# Editing a nanobody against a Methyloglobulus morosus nucleic acid binding protein

The surface covered by the nanobody ran across several strands and loops of its target, a nucleic acid binding protein from Methyloglobulus morosus. It offered hydrophobic side chains, accessible backbone and a polar patch of glutamine and asparagine. Nothing here was measured: every structure and outcome was computed.

Target sequence: MLLQVTHFLLLNVQLILPMLQIGKINTLKVASRVGSEIYLASPTSVKVLLVDKKPPANCQVGDTLDVFVYVDMDGHLAATTAIPKALVDEVAWLKVVSVNRVGAFLDWGLPKDLLVPFGEQHHELEVGNPYLVRLFLDAQNRILATTKIDKYIADENFGIVKLV

Starting nanobody: QVQLQESGGGLVQAGGSLRLSCAVSGSVSSVNQMDWYRQAPGKQRELVASLFGKIPLGYADSVKGRFTITRDNAKNTVYLQMNSLKPEDTAVYYCHAKGAPDSGYGPAVHYWGQGTQVTVSS

Predicted starting complex, target first:
């Protein structure tokens, strides 16, 4: 119990004190509630919209929430209490749910599916099959996945493999 | 390709101020995140400030409240305003950018400037 509490506290201190971590879980404070919109703030006062349709019931100004932070399609920071099956820098076993002109889309537990671009595939991925992928940020801090993972598995910094 | 050139370093007395500049050239439209790092002698390079577009993602605790990162998109230049400088701020300061790979989707490519020396005397 003490080791688990110490580990949790150290992680939370790093998430609160360091830079906002895009594609990971952050502990943020509720900064304001304006109508139905809830805005969270990082320790450096970066404001992030909570996009949950059903926000936590006890979500008052000053409360803290553990949220997944990402960049939406319009380039804005967004936060959700929904936890995806994998975070940025993690390797996970994820199922392809569709394929289109830009690549394969994986079920990672959020409403918007996770894209594996064709350029990040050794072979075309097939709908219905799971594949081992690593999640990464592109230059616009959007979250994508790659099946080209040999380099990442050899690195000390690879994430936890998630089976689904 | 992206090129980064830092300027504005120098010698300053403790309590003074400096503004560092990082001019961005080449494929500037592919760059959205810009950061400042620093490396003191015998120490590891550390992240000082991070900027995503015009949104500061954060500052190192040692510089919070004293340093401000900003961006002028018209000049393709990122600034680090450093106030209330301390001898502990003495380091080579590096500009860093995340850019798109040349020919498609993929992980961001990391670009570094050559660095600019900041020396803070007592």
């Amino acid at each position: 119990m003490l080791l688990q509490v110490t580990h949790f506290l150290l992680l939370n201190v790093q998430l609160i004190l360091p830079m906002l971590q895009i594609g990971k879980i952050n502990t943020l404070k509720v900064a304001s509630r304006v109508g139905s919109e809830i805005y969270l703030a990082s320790p450096t006062s970066v404001k992030v919209l909570l996009v949950d349709k059903k926000p936590p019931a006890n979500c008052q100004v000053g409360d803290t929430l553990d949220v997944f932070v990402y960049v939406d399609m319009d380039g804005h920071l967004a936060a959700t209490t929904a936890i995806p099956k994998a975070l940025v820098d993690e390797v996970a076993w994820l199922k392809v749910v569709s394929v289109n002109r830009v690549g394969a889309f994986l079920d990672w537990g959020l409403p918007k599916d996770l894209l594996v671009p064709f350029g990040e595939q050794h072979h075309e991925l097939e709908v219905g099959n799971p594949y081992l992928v690593r999640l990464f940020l592109d230059a616009q801090n959007r979250i994508l996945a790659t099946t080209k993972i040999d380099k990442y598995i050899a690195d000390e910094n690879f994430g936890i493999v998630k089976l689904v | 390709q992206v090129q980064l050139q830092e300027s504005g370093g120098g010698l300053v007395q403790a309590g003074g101020s400096l503004r560092l500049s990082c001019a961005v050239s080449g494929s500037v439209s592919s760059v959205n995140q810009m950061d400042w790092y620093r490396q003191a002698p015998g120490k590891q390079r550390e992240l000082v400030a991070s900027l995503f577009g015009k949104i500061p993602l954060g500052y190192a605790d040692s510089v919070k409240g004293r340093f401000t990162i900003t961006r002028d998109n018209a000049k393709n230049t990122v600034y680090l305003q450093m106030n209330s400088l301390k001898p502990e701020d003495t380091a080579v300061y590096y500009c860093h950018a995340k850019g798109a790979p040349d020919s498609g989707y993929g992980p961001a490519v990391h670009y570094w400037g050559q660095g600019t020396q900041v020396t803070v005397s007592s």

Residues were numbered sequentially along each chain, without an antibody numbering scheme.

In the starting model, the binder's Gln33 and Lys98 hydrogen-bonded to target Asn141, and its Asn32 to target Gln140. Binder Leu57 paired backbones with target Leu20, while framework Leu47 rested against target Met19. Each variant was built on the working design, the best sequence up to that point.

## The CDR2 face

Variant 1 modified the binder through Phe52Asn, and predicted affinity fell sharply. In CDR2, Phe52 had lain against target Val71, Gln140 and Asn141. A small polar amide probably could not replace the ring's broad packing surface, although the variant could not be placed reliably enough to show this. The edit was dropped.

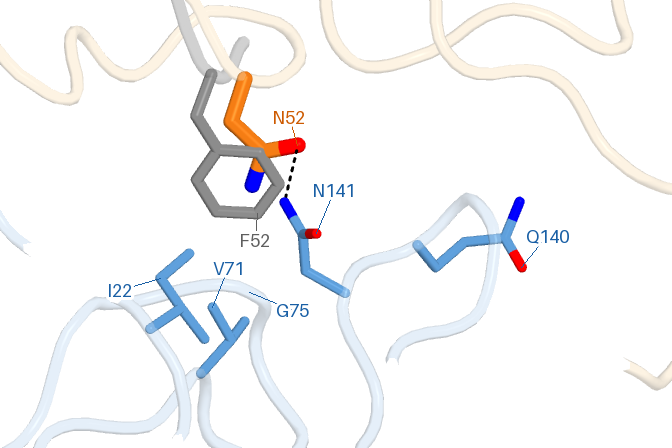
Phe52Asn near target Ile22, Val71, Gln140 and Asn141, with the old side chain in gray, the new one in orange and target residues in blue. Only one of the repeated predictions is pictured each time, with dashes for its possible hydrogen bonds; only those that persist from model to model count as bonds in the text.

Versus the working design, variant 2, Tyr59Phe + Gly99Ala, was predicted to bind worse. Tyr59 in CDR2 had grazed target Met19 and Thr44, and Gly99 in CDR3 had grazed target Ala139. One edit removed a hydroxyl and the other added a methyl group. With no dependable model of the complex, this pair alone could not show which mattered.

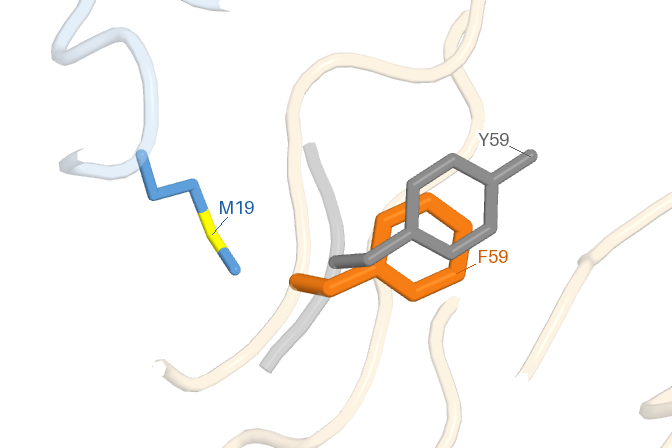
Tyr59Phe beside target Met19.

## CDR3 along the target's strand and loop

For variant 3, Gly99Ala + Ala108Ser, the prediction was much looser binding. Both CDR3 positions had faced target Ala139, with binder Ala108 making the closer contact. Serine may have brought a hydroxyl into a spot better suited to a plain methyl, but its contacts remained uncertain. Neither edit was kept.

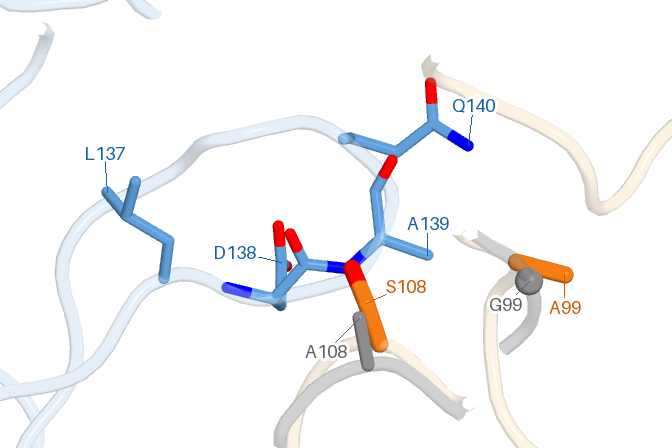
Gly99Ala + Ala108Ser laid onto the earlier design's pose, with target Leu137, Asp138, Ala139 and Gln140.

My read on variant 4, Gly99Ala alone, was a loss in predicted affinity. Glycine's faint contact with target Ala139 explained little, and the variant had no trustworthy placement. Alanine may have restricted the loop's shape in this sequence background. The loss was milder than in variant 3, suggesting that Ala108Ser had carried its own cost.

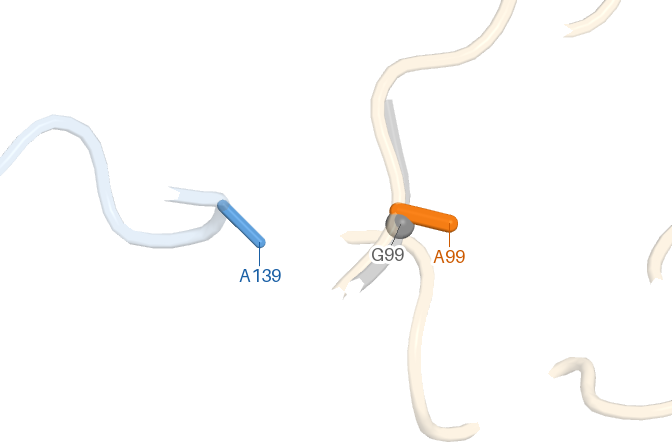
Gly99Ala beside target Ala139.

Carrying Gly106Leu, variant 5 was expected to attach far less firmly. Gly106 in CDR3 had skimmed target Glu120, Phe136 and Asp138. No clear bound arrangement emerged for leucine, which may have crowded the two acidic side chains or disfavored a bend that glycine allowed. The starting sequence remained the working design.

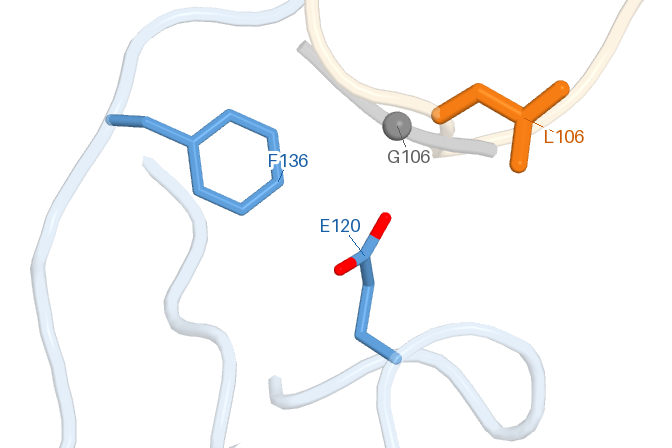
Gly106Leu with target Glu120 and Phe136.

## The loops around target Gln140 and Asn141

The computed binding call for variant 6, Ser30Asn + Phe52Asp, was a large loss. Ser30 in CDR1 had only brushed target Ala139 and Gln140, whereas binder Phe52 had been seated against target Val71 and the polar patch. The new contacts were unresolved. Trading the ring for a charge seemed the likelier cause, in keeping with variant 1, though Ser30Asn was never tested alone.

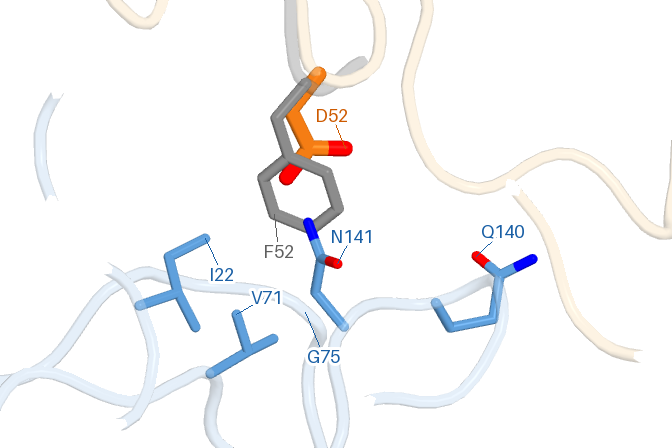
Phe52Asp laid onto the earlier design's pose, with target Ile22, Val71, Gln140 and Asn141.

Variant 7 changed the binder through Val31Asp + Gly99Ala, and predicted affinity rose greatly. In CDR1, Val31 had made no consistent target contact, and Asp31 just reached target Gln140. Binder Ala99 touched target Ala139 as lightly as glycine had. Further along CDR3, Ala108 gained a backbone-to-backbone hydrogen bond with target Leu137, while Tyr105 lost its packing against target Pro117.

Since Gly99Ala alone had been unfavorable, Val31Asp made the difference, at least alongside Ala99. Its slight contact hardly explained so large a gain, and I suspected an indirect effect on how the loops settled. Both edits entered the working design.

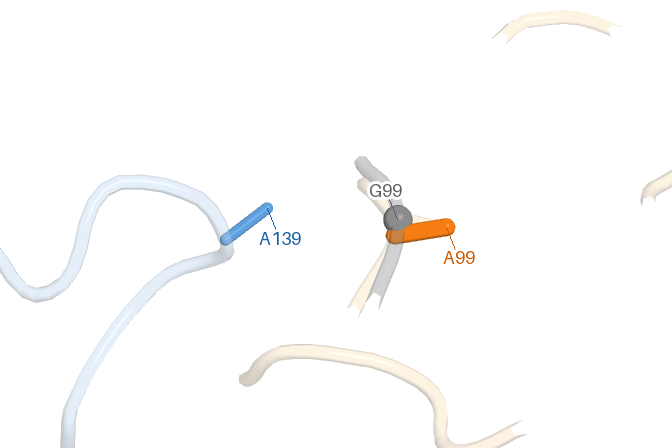
Gly99Ala in variant 7, with target Ala139.

Against this new working design, variant 8, Gln33Arg + Ala108Ser, was predicted to bind far worse. Gln33 in CDR1 had hydrogen-bonded to target Asn141. Binder Ala108 had bonded to the backbone of target Leu137 while nestling against Asp138 and Ala139. The variant had no reliable bound structure, but arginine may have been too long for glutamine's bond, and serine was again suspect. Both edits were discarded.

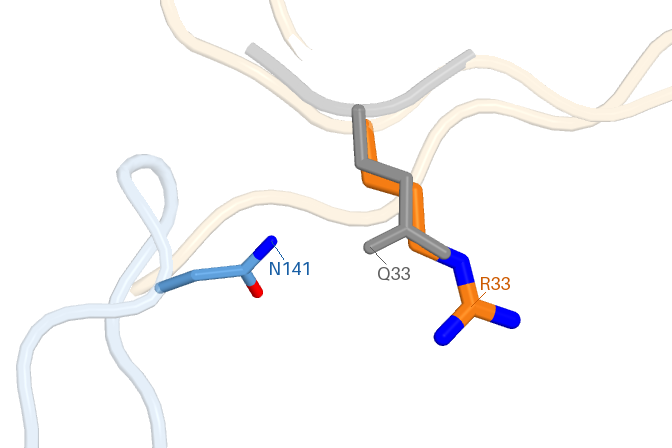
Gln33Arg laid onto the earlier design's pose, beside target Asn141.

## Light contacts across the three loops

For variant 9, Ser29Phe + Gly58Met, modelled binding was much looser. Ser29 in CDR1 had lightly met target Gln140, and Gly58 in CDR2 had skirted target Pro18, Met19 and Thr44. Both edits added bulk, and neither new side chain could be located with confidence. Methionine might have disturbed the backbone pairing of neighboring binder Leu57, but the two effects could not be separated.

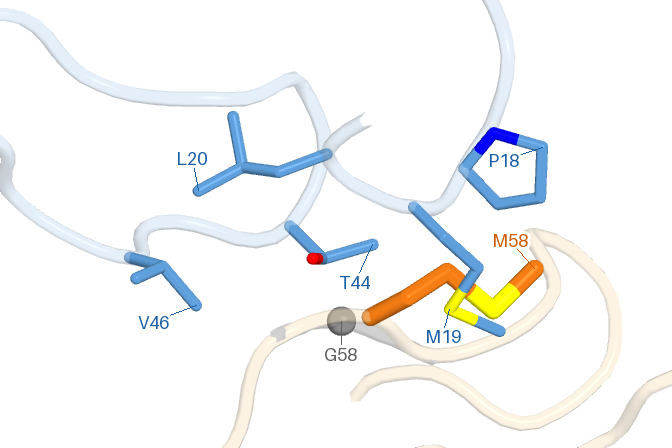
Gly58Met laid onto the earlier design's pose, with target Pro18, Met19, Leu20, Thr44 and Val46.

I read variant 10, Ala100Lys + Tyr105Asn, as a large loss in predicted affinity. These CDR3 residues had made only glancing contacts, Ala100 with target Ala139 and Tyr105 with target Glu120. Those contacts did not explain the result, and the variant's position was uncertain. Adding a long charged side chain or removing an aromatic ring could have altered the loop itself.

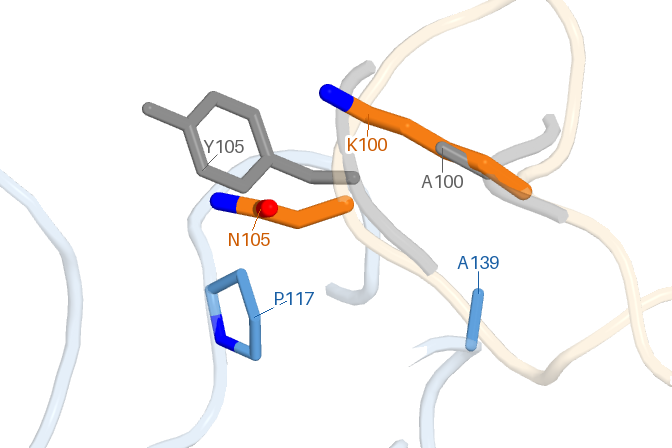
Ala100Lys + Tyr105Asn with target Pro117 and Ala139.

## CDR2 near target Val46 and CDR3 near target Phe136

With Ser50Tyr + Ile55Tyr, variant 11 was expected to attach far less firmly. In CDR2, Ser50 had just reached target Met19, and Ile55 had brushed target Val46 and Leu77. No convincing complex emerged. At least one of the two rings may have lacked room, with the step from serine to tyrosine being the greater increase in size.

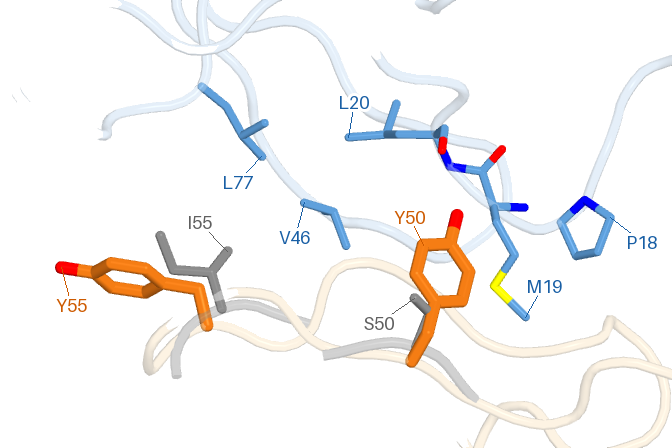
Ser50Tyr + Ile55Tyr laid onto the earlier design's pose, with target Met19, Leu20, Val46 and Leu77.

The computed call for variant 12, Ile55Tyr + Ala108Leu, was a large loss of binding. Binder Ala108 had sat close against target Leu137, Asp138 and Ala139, where a branched leucine could plausibly have pushed the paired backbones apart. The modelled complex was too uncertain to confirm this, and variant 7 remained the working design.

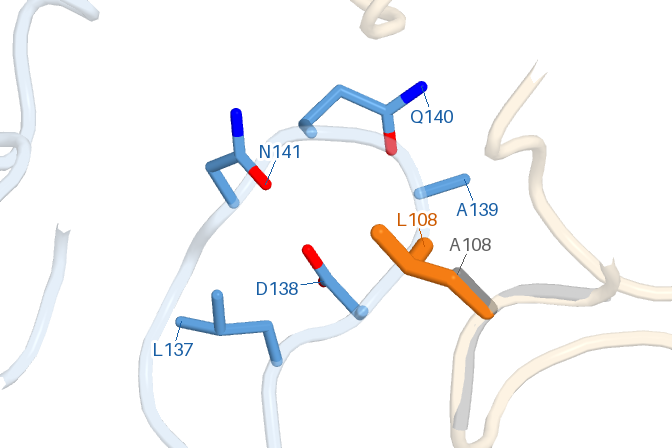
Ala108Leu laid onto the earlier design's pose, with target Leu137 through Asn141.

Variant 13 altered the binder through Ile55Tyr + Pro107Ile, and predicted affinity rose. Tyr55 settled against target Val46, which isoleucine had scarcely reached. Nearby, binder Pro56 gained a backbone hydrogen bond with that valine, and binder Phe52 gained packing against target Leu77.

In CDR3, Ile107 lay against target Phe136 as proline had, but binder Ala108 lost its bond to target Leu137. Framework Lys64 also lost a hydrogen bond to the backbone of target Pro43. The closer CDR2 fit apparently outweighed these losses, and both edits were carried forward.

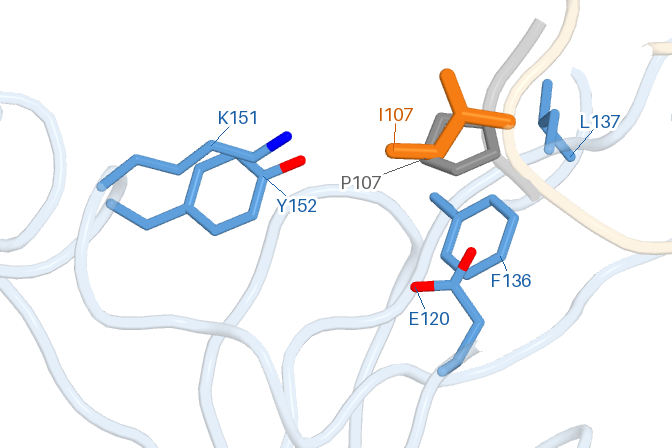
Pro107Ile with target Glu120, Phe136, Leu137, Lys151 and Tyr152.

Compared with that working design, variant 14, Tyr55Ile + Gly106Ser, was predicted to bind far worse. It removed the ring resting on target Val46 and added a side chain where glycine had skimmed target Glu120, Phe136, Asp138 and Leu144. Its own contacts could not be established. Either edit could have contributed, and the second echoed the replacement of the same glycine in variant 5. Neither was kept.

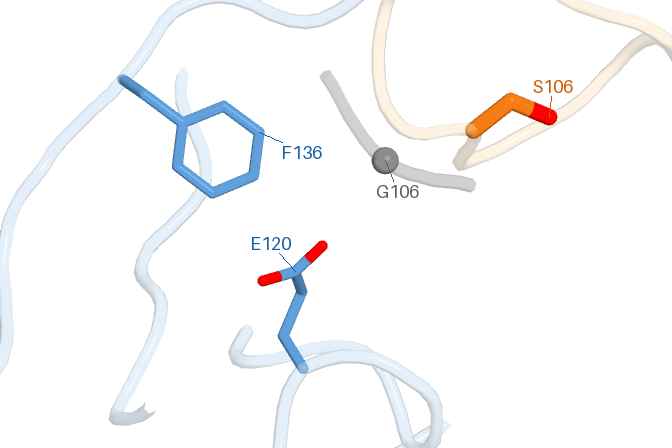
Gly106Ser with target Glu120 and Phe136.

For variant 15, Ile107Pro, the prediction was tighter binding. The restored proline still lay against target Phe136, and binder Ala108 recovered its backbone bond with target Leu137. Proline's constrained ring probably held the next residue in position for that bond. The reversion was kept.

This variant differed from variant 7 only by Ile55Tyr, which isolated that edit as favorable. It also pointed to Ser50Tyr and Ala108Leu as the likely liabilities in variants 11 and 12.

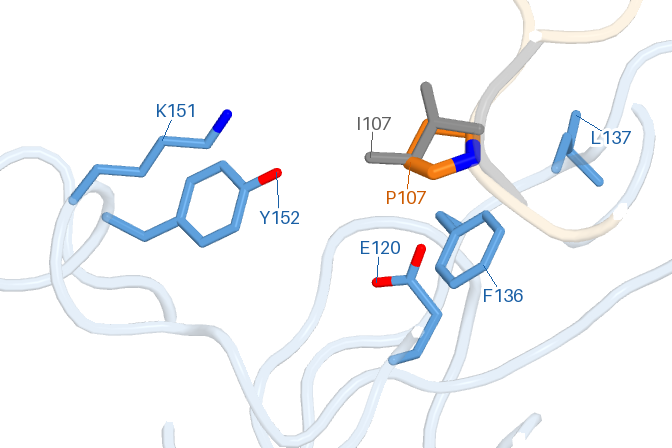
Ile107Pro with target Glu120, Phe136, Leu137, Lys151 and Tyr152.

## The whole interface

Variant 15 was the best design overall, carrying Val31Asp + Ile55Tyr + Gly99Ala. It was predicted to bind far better than the starting nanobody, and its interface was modelled with confidence.

Final nanobody: QVQLQESGGGLVQAGGSLRLSCAVSGSVSSDNQMDWYRQAPGKQRELVASLFGKYPLGYADSVKGRFTITRDNAKNTVYLQMNSLKPEDTAVYYCHAKAAPDSGYGPAVHYWGQGTQVTVSS

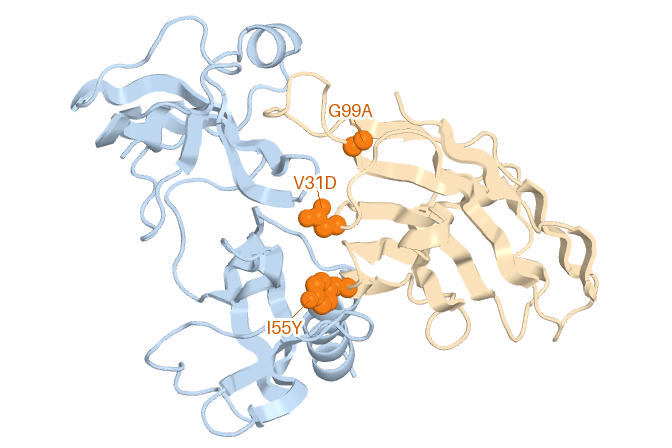
The whole final complex, with the target in pale blue, the binder in pale orange and the side chains changed by Val31Asp + Ile55Tyr + Gly99Ala as orange spheres.

The predictions favored a binder that combined backbone pairing with aromatic packing. Binder Pro56, Leu57 and Ala108 bonded to the backbones of target Val46, Leu20 and Leu137, respectively. The rings of binder Phe52 and Tyr55 covered target Val71, Leu77 and Val46, while the polar side chains of binder Gln33 and Lys98 hydrogen-bonded to target Asn141. In CDR3, the preferred run was a flexible Gly106, a rigid Pro107 against target Phe136 and a small Ala108. Binder Asp31 and Ala99 were favored together, although Ala99 alone was not.

The predictions argued against small polar replacements for binder Phe52, added bulk at positions 106 and 108, and probably a large ring at position 50. A light contact did not necessarily mean spare room: the enlargement that clearly improved modelled packing was at binder position 55, where a ring could reach the target's hydrophobic side chains.